Student: A phenylalanine, with its large aromatic ring, stands out on a strand of our target, a chromo shadow domain-containing protein from Acrobeloides nanus.

The target sequence is: NEPTQKKATVETPKEKPKESYGITRSDAVDFIIGVKKDEHDEELEALVKYKNGNDEFIPTSIVAELAPKDLIQYYESRLRFLQA

The starting antibody Fv is: VH: EVQLQQSGPELVRPGASMKISCKASGYTFTDFNMNWVKQSHGKNLEWIGLIDFGKGGTSYNQKFKGKATLTVDKSSSTAYMELLSLTSEDSAVYYCARIIILILTEEDESYWGQGTTLTVSS VL: QAVVTQESALTTSPGETVTLTCRSSTGAGITVYHANWVQEKPDHLFTGLIGGKNNRSPGVPARFSGSLIGDKAALTITGAQTEDEAIYFCALLDSGHWVFGGGTKLTVL

This is the structural model for those sequences.
């Protein structure tokens, strides 16, 4: 059962420059649709919906820097406390 | 115990509009997005779009922009989809569905409504 | 826009292992995190099976598992049961949009 990072992981697998993301170009964030692990199961990415109608996955470290309130609001609405 | 209960079947005339409701119960609905899906007669499924219950933000499949409008009523835990300028090609079964991309919760379940059959008849 | 392709039909027998596949025409969205598997039983009864990080929904039998095989997402049923007879759809997340495959009708005889 061989793991394969084939065409489905086409781009250079790591982070794109911060400048490539719409939030660095003053695209206003509408809301965060969801958060997932990246294809390497190492980092979180947020699916950011912009008010201009575009969306993209952005590492949450970058979202935390450039749109922290949107990320905090997303996390707060999804918190679950696991205590038995 | 999660339930998504949709409004009943509709027969409408071409050119009209209609609104389908989806009442959520059994979970904290403001924590999740609500997705809408069209099932055509050939059993194909098409994603229409989603709406965030909390903020009301929407994302649409381009094919359905101008055709579908998604809204929520937080006080009644109900999501709505309005379909505009109906034609016979809009005849289908429509579903609301909680489809999850969340990995920060342990409850990564998807739930589907029972479907609402729309017939557009001239 | 990606086109998601699944086998139209497969036949298996109780106790056998069967694998359903799901392929994107562009390769977009093929990761375990972007594939969702949904079961449709008669009268439009949809049940989510596998989502996210290959997570089975609560109540879904352990015989269902998701994986990647080459350039395809795969749903494997290890030890199929007669009640697994159903239509199985995959959905891939492509640039923030869910794209559904055409569904695979699984017959268990």
């Amino acid at each position: 059962n061989e793991p394969t990072q084939k065409k489905a992981t086409v781009e250079t697998p790591k982070e794109k420059p911060k400048e490539s993301y719409g939030i660095t170009r003053s695209d206003a964030v509408d809301f965060i649709i969801g958060v997932k692990k990246d294809e390497h199961d190492e980092e979180l990415e947020a699916l950011v919906k912009y008010k201009n109608g575009n969306d993209e996955f952005i590492p949450t470290s970058i979202v935390a820097e450039l749109a922290p309130k949107d990320l905090i609001q997303y996390y707060e609405s999804r918190l679950r406390f696991l205590q038995a | 115990e999660v339930q998504l209960q949709q409004s009943g079947p509709e027969l409408v005339r071409p050119g009209a509009s209609m609104k389908i409701s989806c009442k959520a119960s059994g979970y904290t609905f403001t924590d999740f997005n609500m997705n809408w899906v069209k099932q055509s007669h050939g059993k194909n499924l098409e994603w229409i779009g989603l709406i965030d219950f909390g903020k009301g933000g929407t994302s649409y499949n381009q094919k359905f922009k101008g055709k579908a409008t998604l809204t929520v009523d937080k006080s009644s835990s109900t999501a709505y989809m309005e379909l505009l300028s109906l034609t016979s090609e809009d005849s289908a079964v429509y579903y609301c569905a909680r489809i999850i991309i969340l990995i920060l919760t342990e409850e990564d379940e998807s739930y589907w409504g029972q479907g609402t059959t729309l017939t557009v008849s001239s | 826009q990606a086109v998601v392709t699944q086998e139209s039909a497969l036949t298996t027998s109780p106790g056998e292992t069967v694998t359903l596949t799901c392929r994107s025409s562009t390769g977009a969205g093929i990761t375990v995190y972007h594939a969702n598997w949904v079961q449709e039983k008669p009268d439009h009864l949809f049940t989510g099976l596998i989502g996210g990080k290959n997570n089975r929904s609560p109540g879904v039998p352990a015989r269902f598992s998701g994986s990647l095989i080459g350039d395809k997402a795969a749903l494997t049923i290890t030890g199929a049961q007669t009640e697994d007879e159903a239509i199985y759809f995959c959905a891939l997340l492509d640039s923030g949009h869910w794209v559904f495959g055409g569904g695979t009708k699984l017959t268990v005889l």

Tutor: All structures and binding effects here are computed and may be mistaken. Numbering is sequential along each chain. Antibody residues are marked heavy or light, and the rest are the target's. Each variant is built on the running best and compared with it.

Student: Consider heavy Leu50Arg + light Gly96His. Does the pair raise, lower, or preserve binding?

Tutor: Lowers it, by prediction. The mutations put a charge in CDR-H2 and a ring in CDR-L3, but neither design has a reliable pose, so contacts cannot explain the drop. The start remains the running best.

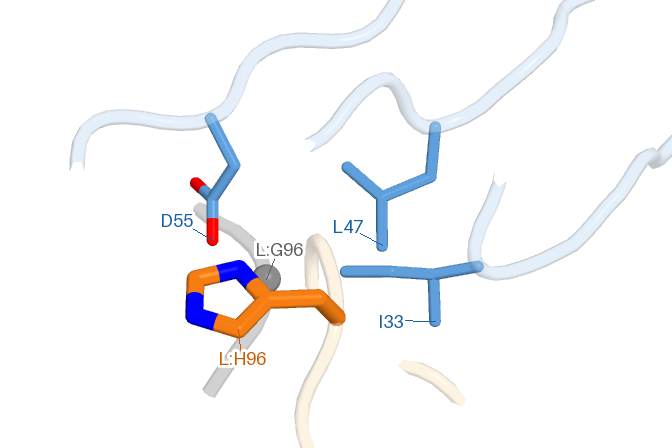
Light Gly96His with target Ile33, Leu47 and Asp55; close-ups show old side chains gray, new ones orange and target residues blue. In every panel, a dashed line is a polar contact in that particular model; the text follows the consensus of the predictions, so the two can differ.

Student: Could heavy Asp31Gly + light Thr31Ser weaken the interaction?

Tutor: Unlikely; it is predicted to strengthen it, and both are kept. A credible pose emerges, with heavy Gly31 in CDR-H1 grazing Ser77 and Arg78, while light Ser31 in CDR-L1 makes no lasting contact. Glycine may let the loop approach that helix, though neither mutation is tested alone.

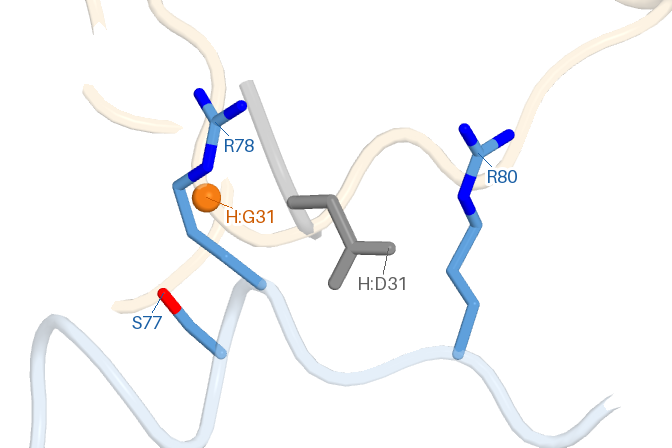
Heavy Asp31Gly with target Ser77, Arg78 and Arg80.

Student: Hypothetically, would heavy Ile100His + light Ser95Lys make binding worse or better?

Tutor: Better, in the model, and both carry forward. Heavy position 100 in CDR-H3 has no stable contact either way. In CDR-L3, light Ser95 only brushes Asp55, whereas lysine also reaches Leu47 and Phe57. Contacts this faint leave the gain largely unexplained.

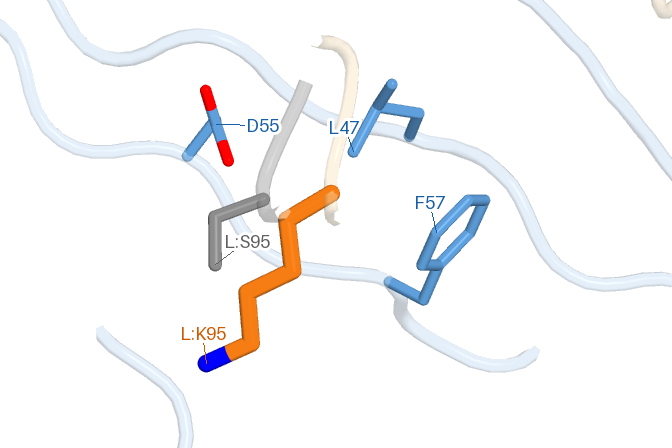
Light Ser95Lys with target Leu47, Asp55 and Phe57.

Student: Consider heavy Leu50Ile + heavy Thr58Asp. What happens to binding?

Tutor: Predicted binding falls sharply, so both are discarded. In CDR-H2, heavy Leu50 rests against Phe31 and Ile33, and heavy Thr58 skims Phe31 and Lys49. The variant has no dependable pose. Isoleucine's earlier branching may fit that hydrophobic patch poorly, or the new charge may be responsible.

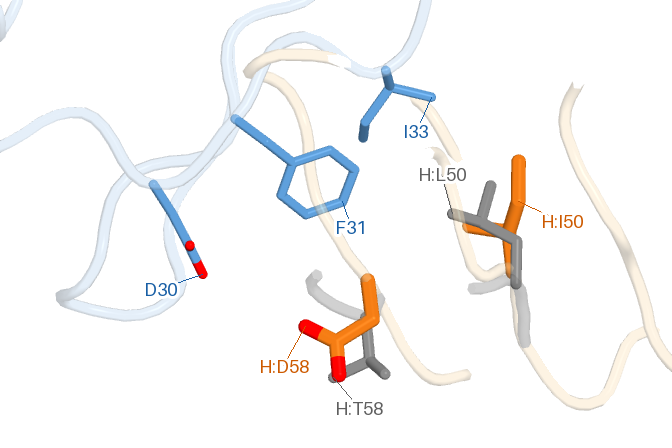
Heavy Leu50Ile + heavy Thr58Asp, overlaid on the earlier design's pose, with target Asp30, Phe31 and Ile33.

Student: Could heavy Leu50Pro weaken the interaction?

Tutor: Yes, the prediction is far weaker, and leucine stays. With this mutation alone, the packing on Phe31 and Ile33 gives way to an uncertain pose. Proline lacks leucine's reach and may also distort the backbone.

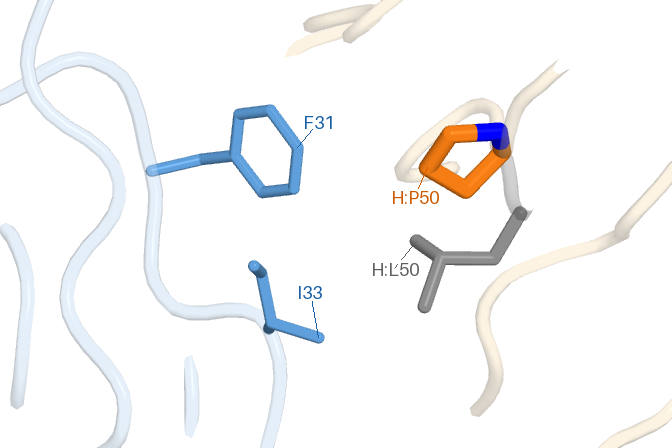
Heavy Leu50Pro with target Phe31 and Ile33.

Student: Would heavy Phe32Leu + heavy Lys55Ser make binding worse or better?

Tutor: Neither, as modelled, so the running best stands. Heavy position 32 grazes Arg78 either way. Heavy Lys55 in CDR-H2 hydrogen-bonds to the Asp30 backbone and lies against Phe31, while serine just brushes Phe31 and Gln73. Heavy Ser59 also loses its packing on Lys49. These contacts seem dispensable here.

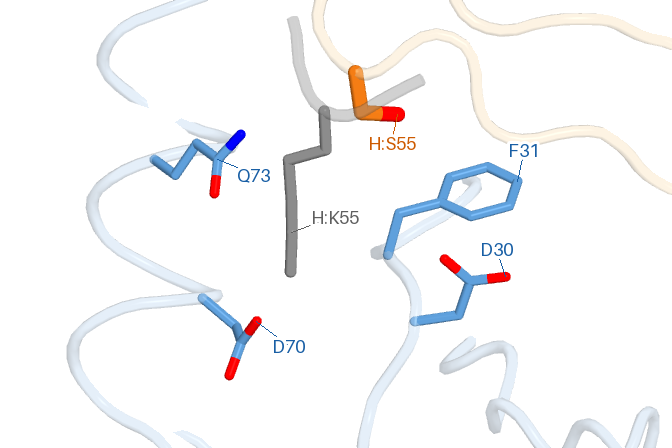
Heavy Lys55Ser with target Asp30, Phe31, Asp70 and Gln73.

Student: Consider heavy Asp52Asn + heavy Leu102Phe. Does binding rise, fall, or hold?

Tutor: It is predicted to rise, making this the running best. In CDR-H2, heavy Asn52 keeps aspartate's packing on Phe31 but gives up its salt bridge to Arg78. In CDR-H3, heavy Leu102 only skims Val35, Tyr74 and Arg78, whereas phenylalanine settles against Gly34, Val35 and Leu47. Closer contact with the strands may outweigh the lost bridge, though the two effects cannot be separated.

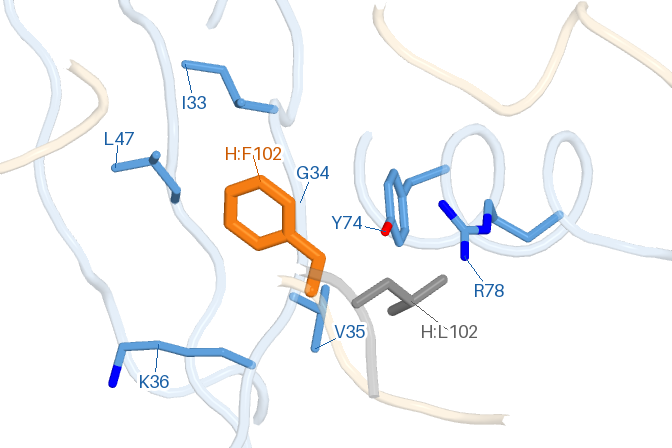
Heavy Leu102Phe with target Gly34, Val35, Leu47, Tyr74 and Arg78.

Student: Could heavy Leu50Lys + heavy Gly57Ser weaken the interaction?

Tutor: Yes, greatly, the model suggests, and neither is kept. Heavy Leu50 sits against Phe31, which heavy Gly57 touches lightly, and the variant yields no trustworthy pose. Burying a charge there could be costly, and serine might crowd the ring.

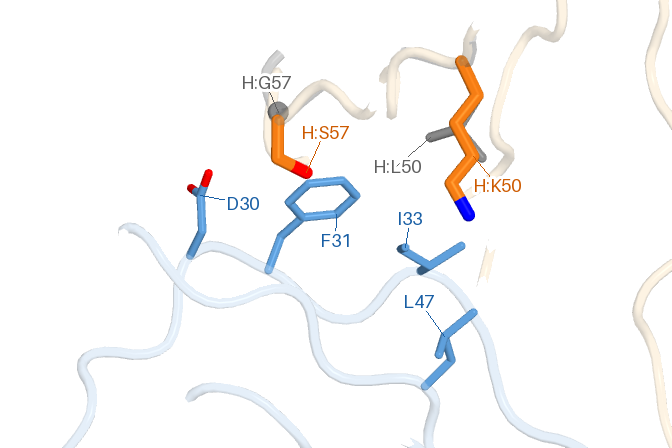
Heavy Leu50Lys + heavy Gly57Ser, overlaid on the earlier design's pose, with target Asp30, Phe31, Ile33 and Leu47.

Student: Hypothetically, would heavy Phe102Gln make binding worse or better?

Tutor: Better, by prediction, and glutamine is adopted. The pose shifts: in place of the ring's contacts with Gly34, Val35 and Leu47, glutamine lies against Lys36 and hydrogen-bonds to the Lys37 backbone. Heavy Ile101 now packs against Gly34, Lys36 and Leu47. Heavy Lys55 loses its packing on Gln73, and light Tyr33 its hydrogen bond to Asp41. Plausibly, the amide satisfies the strand's backbone while its neighbour takes over the hydrophobic surface.

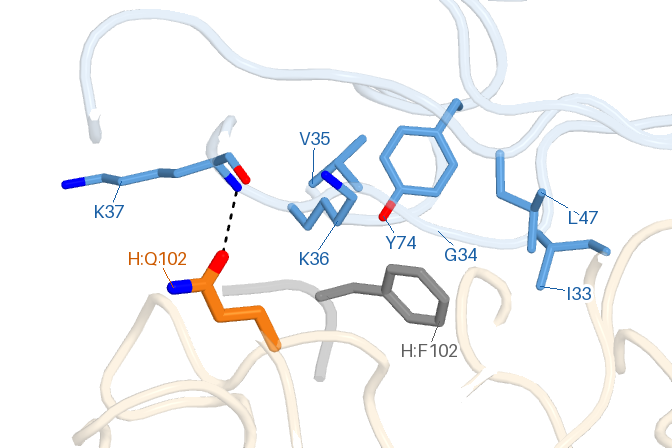
Heavy Phe102Gln with target Gly34, Val35, Lys36, Lys37 and Leu47.

Student: Consider heavy Thr58Ser + light Tyr33Met. Is binding raised, lowered, or preserved?

Tutor: Preserved, in the model, and the running best is unchanged. Heavy Ser58 skims Phe31 and Lys49 as threonine does, and light Met33 in CDR-L1 leans on Glu39 as tyrosine does. Heavy Lys55 gains a salt bridge to Asp70 without evident benefit.

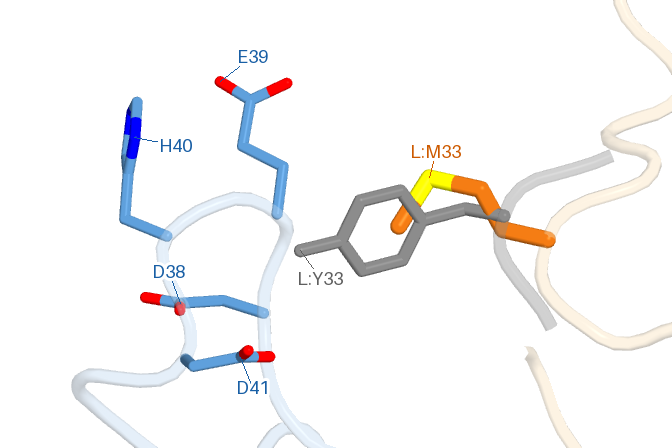
Light Tyr33Met with target Asp38, Glu39, His40 and Asp41.

Student: Could light Val32Gly weaken the interaction?

Tutor: Unlikely; predicted binding stays similar, and valine remains. It has no persistent contact, and glycine merely grazes Glu39. The Asp70 bridge appears, as does a hydrogen bond from the light Gly96 backbone to Asp55, but heavy Leu104 loses its packing on Val35 and light Tyr33 on Glu39. The changes may cancel.

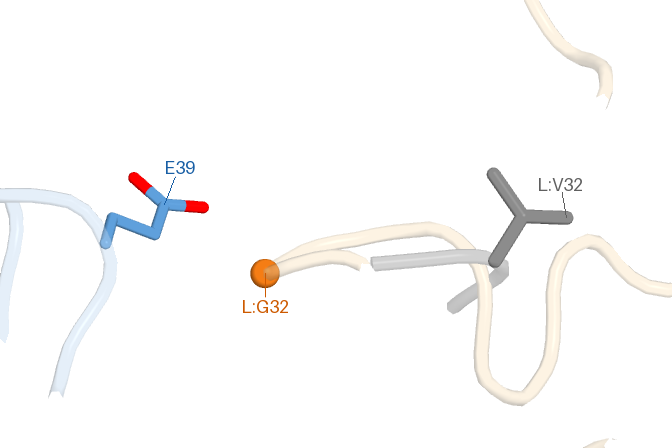
Light Val32Gly with target Glu39, the old binder overlaid on the new pose.

Student: Would heavy Glu107Ser + light Lys95Ser make binding worse or better?

Tutor: Neither, by prediction, so they are set aside. Heavy Ser107 in CDR-H3 keeps glutamate's packing on Arg80 but loses the salt bridge. Light position 95 brushes Asp55 either way, and the Asp70 bridge returns. Exposed charge pairs often add little, since water competes for them.

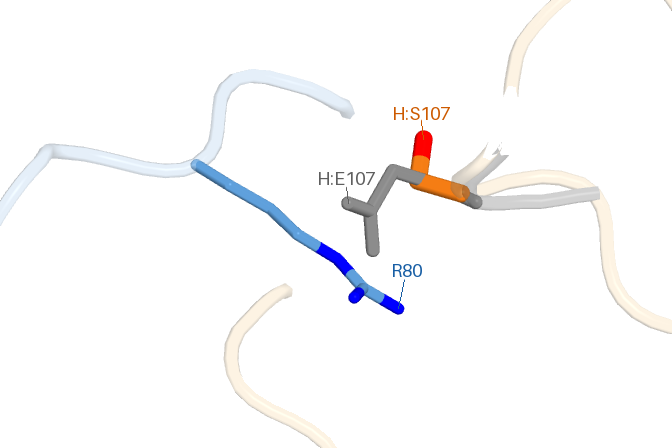
Heavy Glu107Ser with target Arg80.

Student: Consider heavy Leu50Thr + light Leu93Tyr. How does binding respond?

Tutor: Predicted binding drops steeply, and both are dropped. Heavy Thr50 loses leucine's hold on Phe31. In CDR-L3, light Tyr93 keeps leucine's contact with Phe57 and adds Leu47. The Asp70 bridge forms, while light Tyr33 loses its packing on Glu39. Threonine may be too short and polar, though the bulkier tyrosine could share the blame.

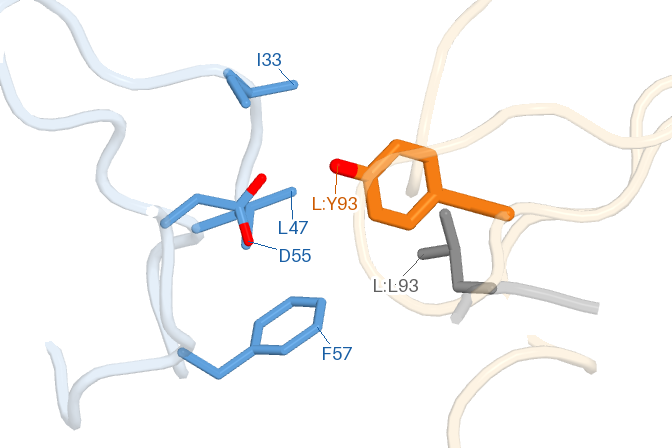
Light Leu93Tyr with target Ile33, Leu47, Asp55 and Phe57.

Student: Could light Tyr33Asn + light His34Val weaken the interaction?

Tutor: Unlikely; it is expected to stay similar, and the running best holds. Light Asn33 trades tyrosine's packing on Glu39 for glancing contact with Lys36 and Glu39. Light Val34 still rests on Lys36 but lacks histidine's hydrogen bond to the Lys37 backbone. The light Gly96 backbone bonds to Asp55, perhaps compensating.

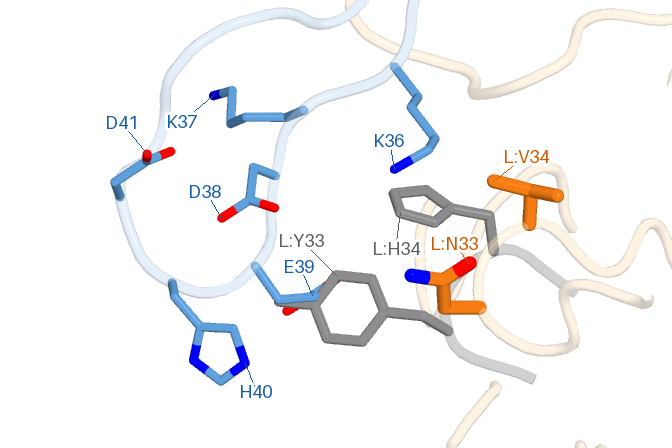
Light Tyr33Asn + light His34Val with target Lys36, Lys37, Glu39 and Asp41.

Student: Hypothetically, would heavy Phe32Tyr make binding worse or better?

Tutor: Neither, as computed, so phenylalanine stays. Both rings lie against Arg78, so the hydroxyl seems to add little. The heavy Thr28 backbone gains a hydrogen bond to Arg80, while heavy Glu107 loses its salt bridge there.

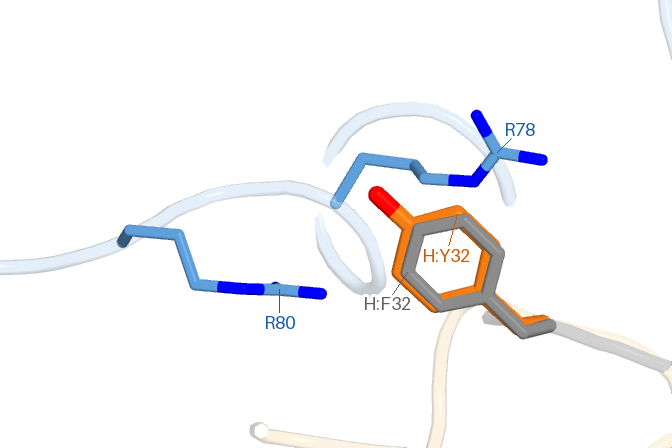
Heavy Phe32Tyr with target Arg78 and Arg80.

Student: Consider heavy Ile101Gln + light Tyr33Pro. Does the pair raise, lower, or preserve binding?

Tutor: Lowers it greatly, by prediction, and neither is retained. Heavy Ile101 nestles against Gly34, Lys36, Leu47 and Phe57, whereas glutamine only skims Ile33 and Val35. Light Pro33 loses Glu39. Heavy Gln102 leaves Lys36 and Lys37 to hydrogen-bond with Tyr74 and Arg78, heavy Leu104 slips off Lys37, and heavy Lys55 meets Gln73. Losing a hydrophobic anchor probably displaces CDR-H3, although proline may contribute.

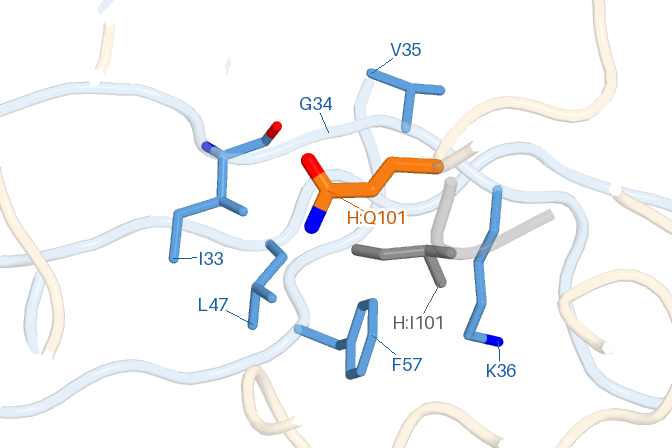
Heavy Ile101Gln with target Ile33, Gly34, Val35, Lys36, Leu47 and Phe57.

Student: Could heavy Leu50Ser + heavy Leu104Ile weaken the interaction?

Tutor: Yes, the prediction is much weaker, so both leucines stay. Heavy Leu50 covers Phe31, and heavy Leu104 in CDR-H3 lies along Val35 and Lys37; the variant has no convincing pose. Small, polar serine is the likelier cause, given the other variants at heavy position 50, but isoleucine is not cleared.

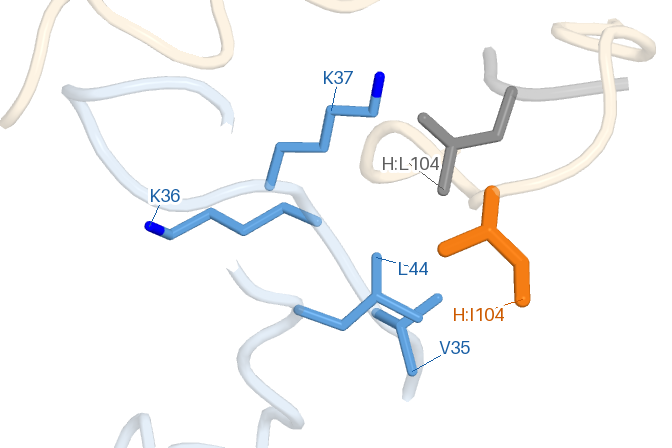
Heavy Leu104Ile, overlaid on the earlier design's pose, with target Val35, Lys36, Lys37 and Leu44.

Student: Which design is best overall?

Tutor: The one with heavy Asp31Gly + Asp52Asn + Ile100His + Leu102Gln and light Thr31Ser + Ser95Lys. It is predicted to bind far better than the start, with a confidently modelled interface.

Its sequence is: VH: EVQLQQSGPELVRPGASMKISCKASGYTFTGFNMNWVKQSHGKNLEWIGLINFGKGGTSYNQKFKGKATLTVDKSSSTAYMELLSLTSEDSAVYYCARIHIQILTEEDESYWGQGTTLTVSS VL: QAVVTQESALTTSPGETVTLTCRSSTGAGISVYHANWVQEKPDHLFTGLIGGKNNRSPGVPARFSGSLIGDKAALTITGAQTEDEAIYFCALLDKGHWVFGGGTKLTVL

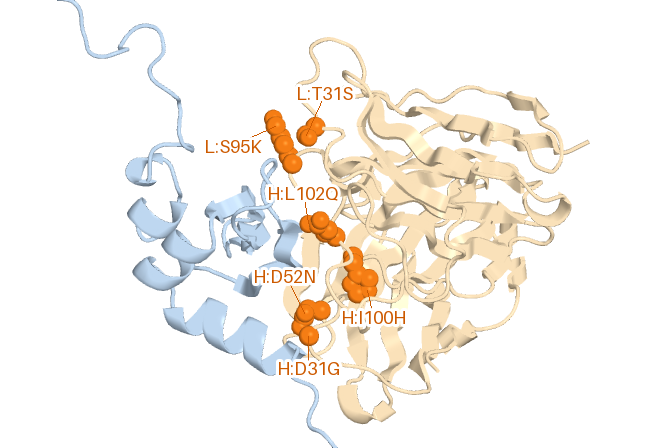
The final complex, with the target pale blue, the binder pale orange and side chains that differ from the start as orange spheres.

Student: What does this target want from a binder?

Tutor: The predictions favor hydrophobic side chains on its strands: leucine at heavy 50 against Phe31, and isoleucine at heavy 101 against Gly34, Lys36, Leu47 and Phe57. Heavy Leu104 on Val35 and light Leu93 on Phe57 extend that packing, though their importance is less certain. Polar groups suit the exposed backbone, with glutamine at heavy 102 bonding to Lys37 and heavy Asn33 to Ile33. At the helix, heavy Gly31 makes a backbone hydrogen bond with Ser77, and heavy Asp108 pairs with Arg78.

Heavy 32, 55 and 107 and light 32 to 34 look more tolerant, and extra salt bridges bring no clear gain. The predictions argue against a polar residue at heavy 101 and, most consistently, against replacing heavy Leu50. Every variant that does so fares worse, even with isoleucine, though only proline is tested alone.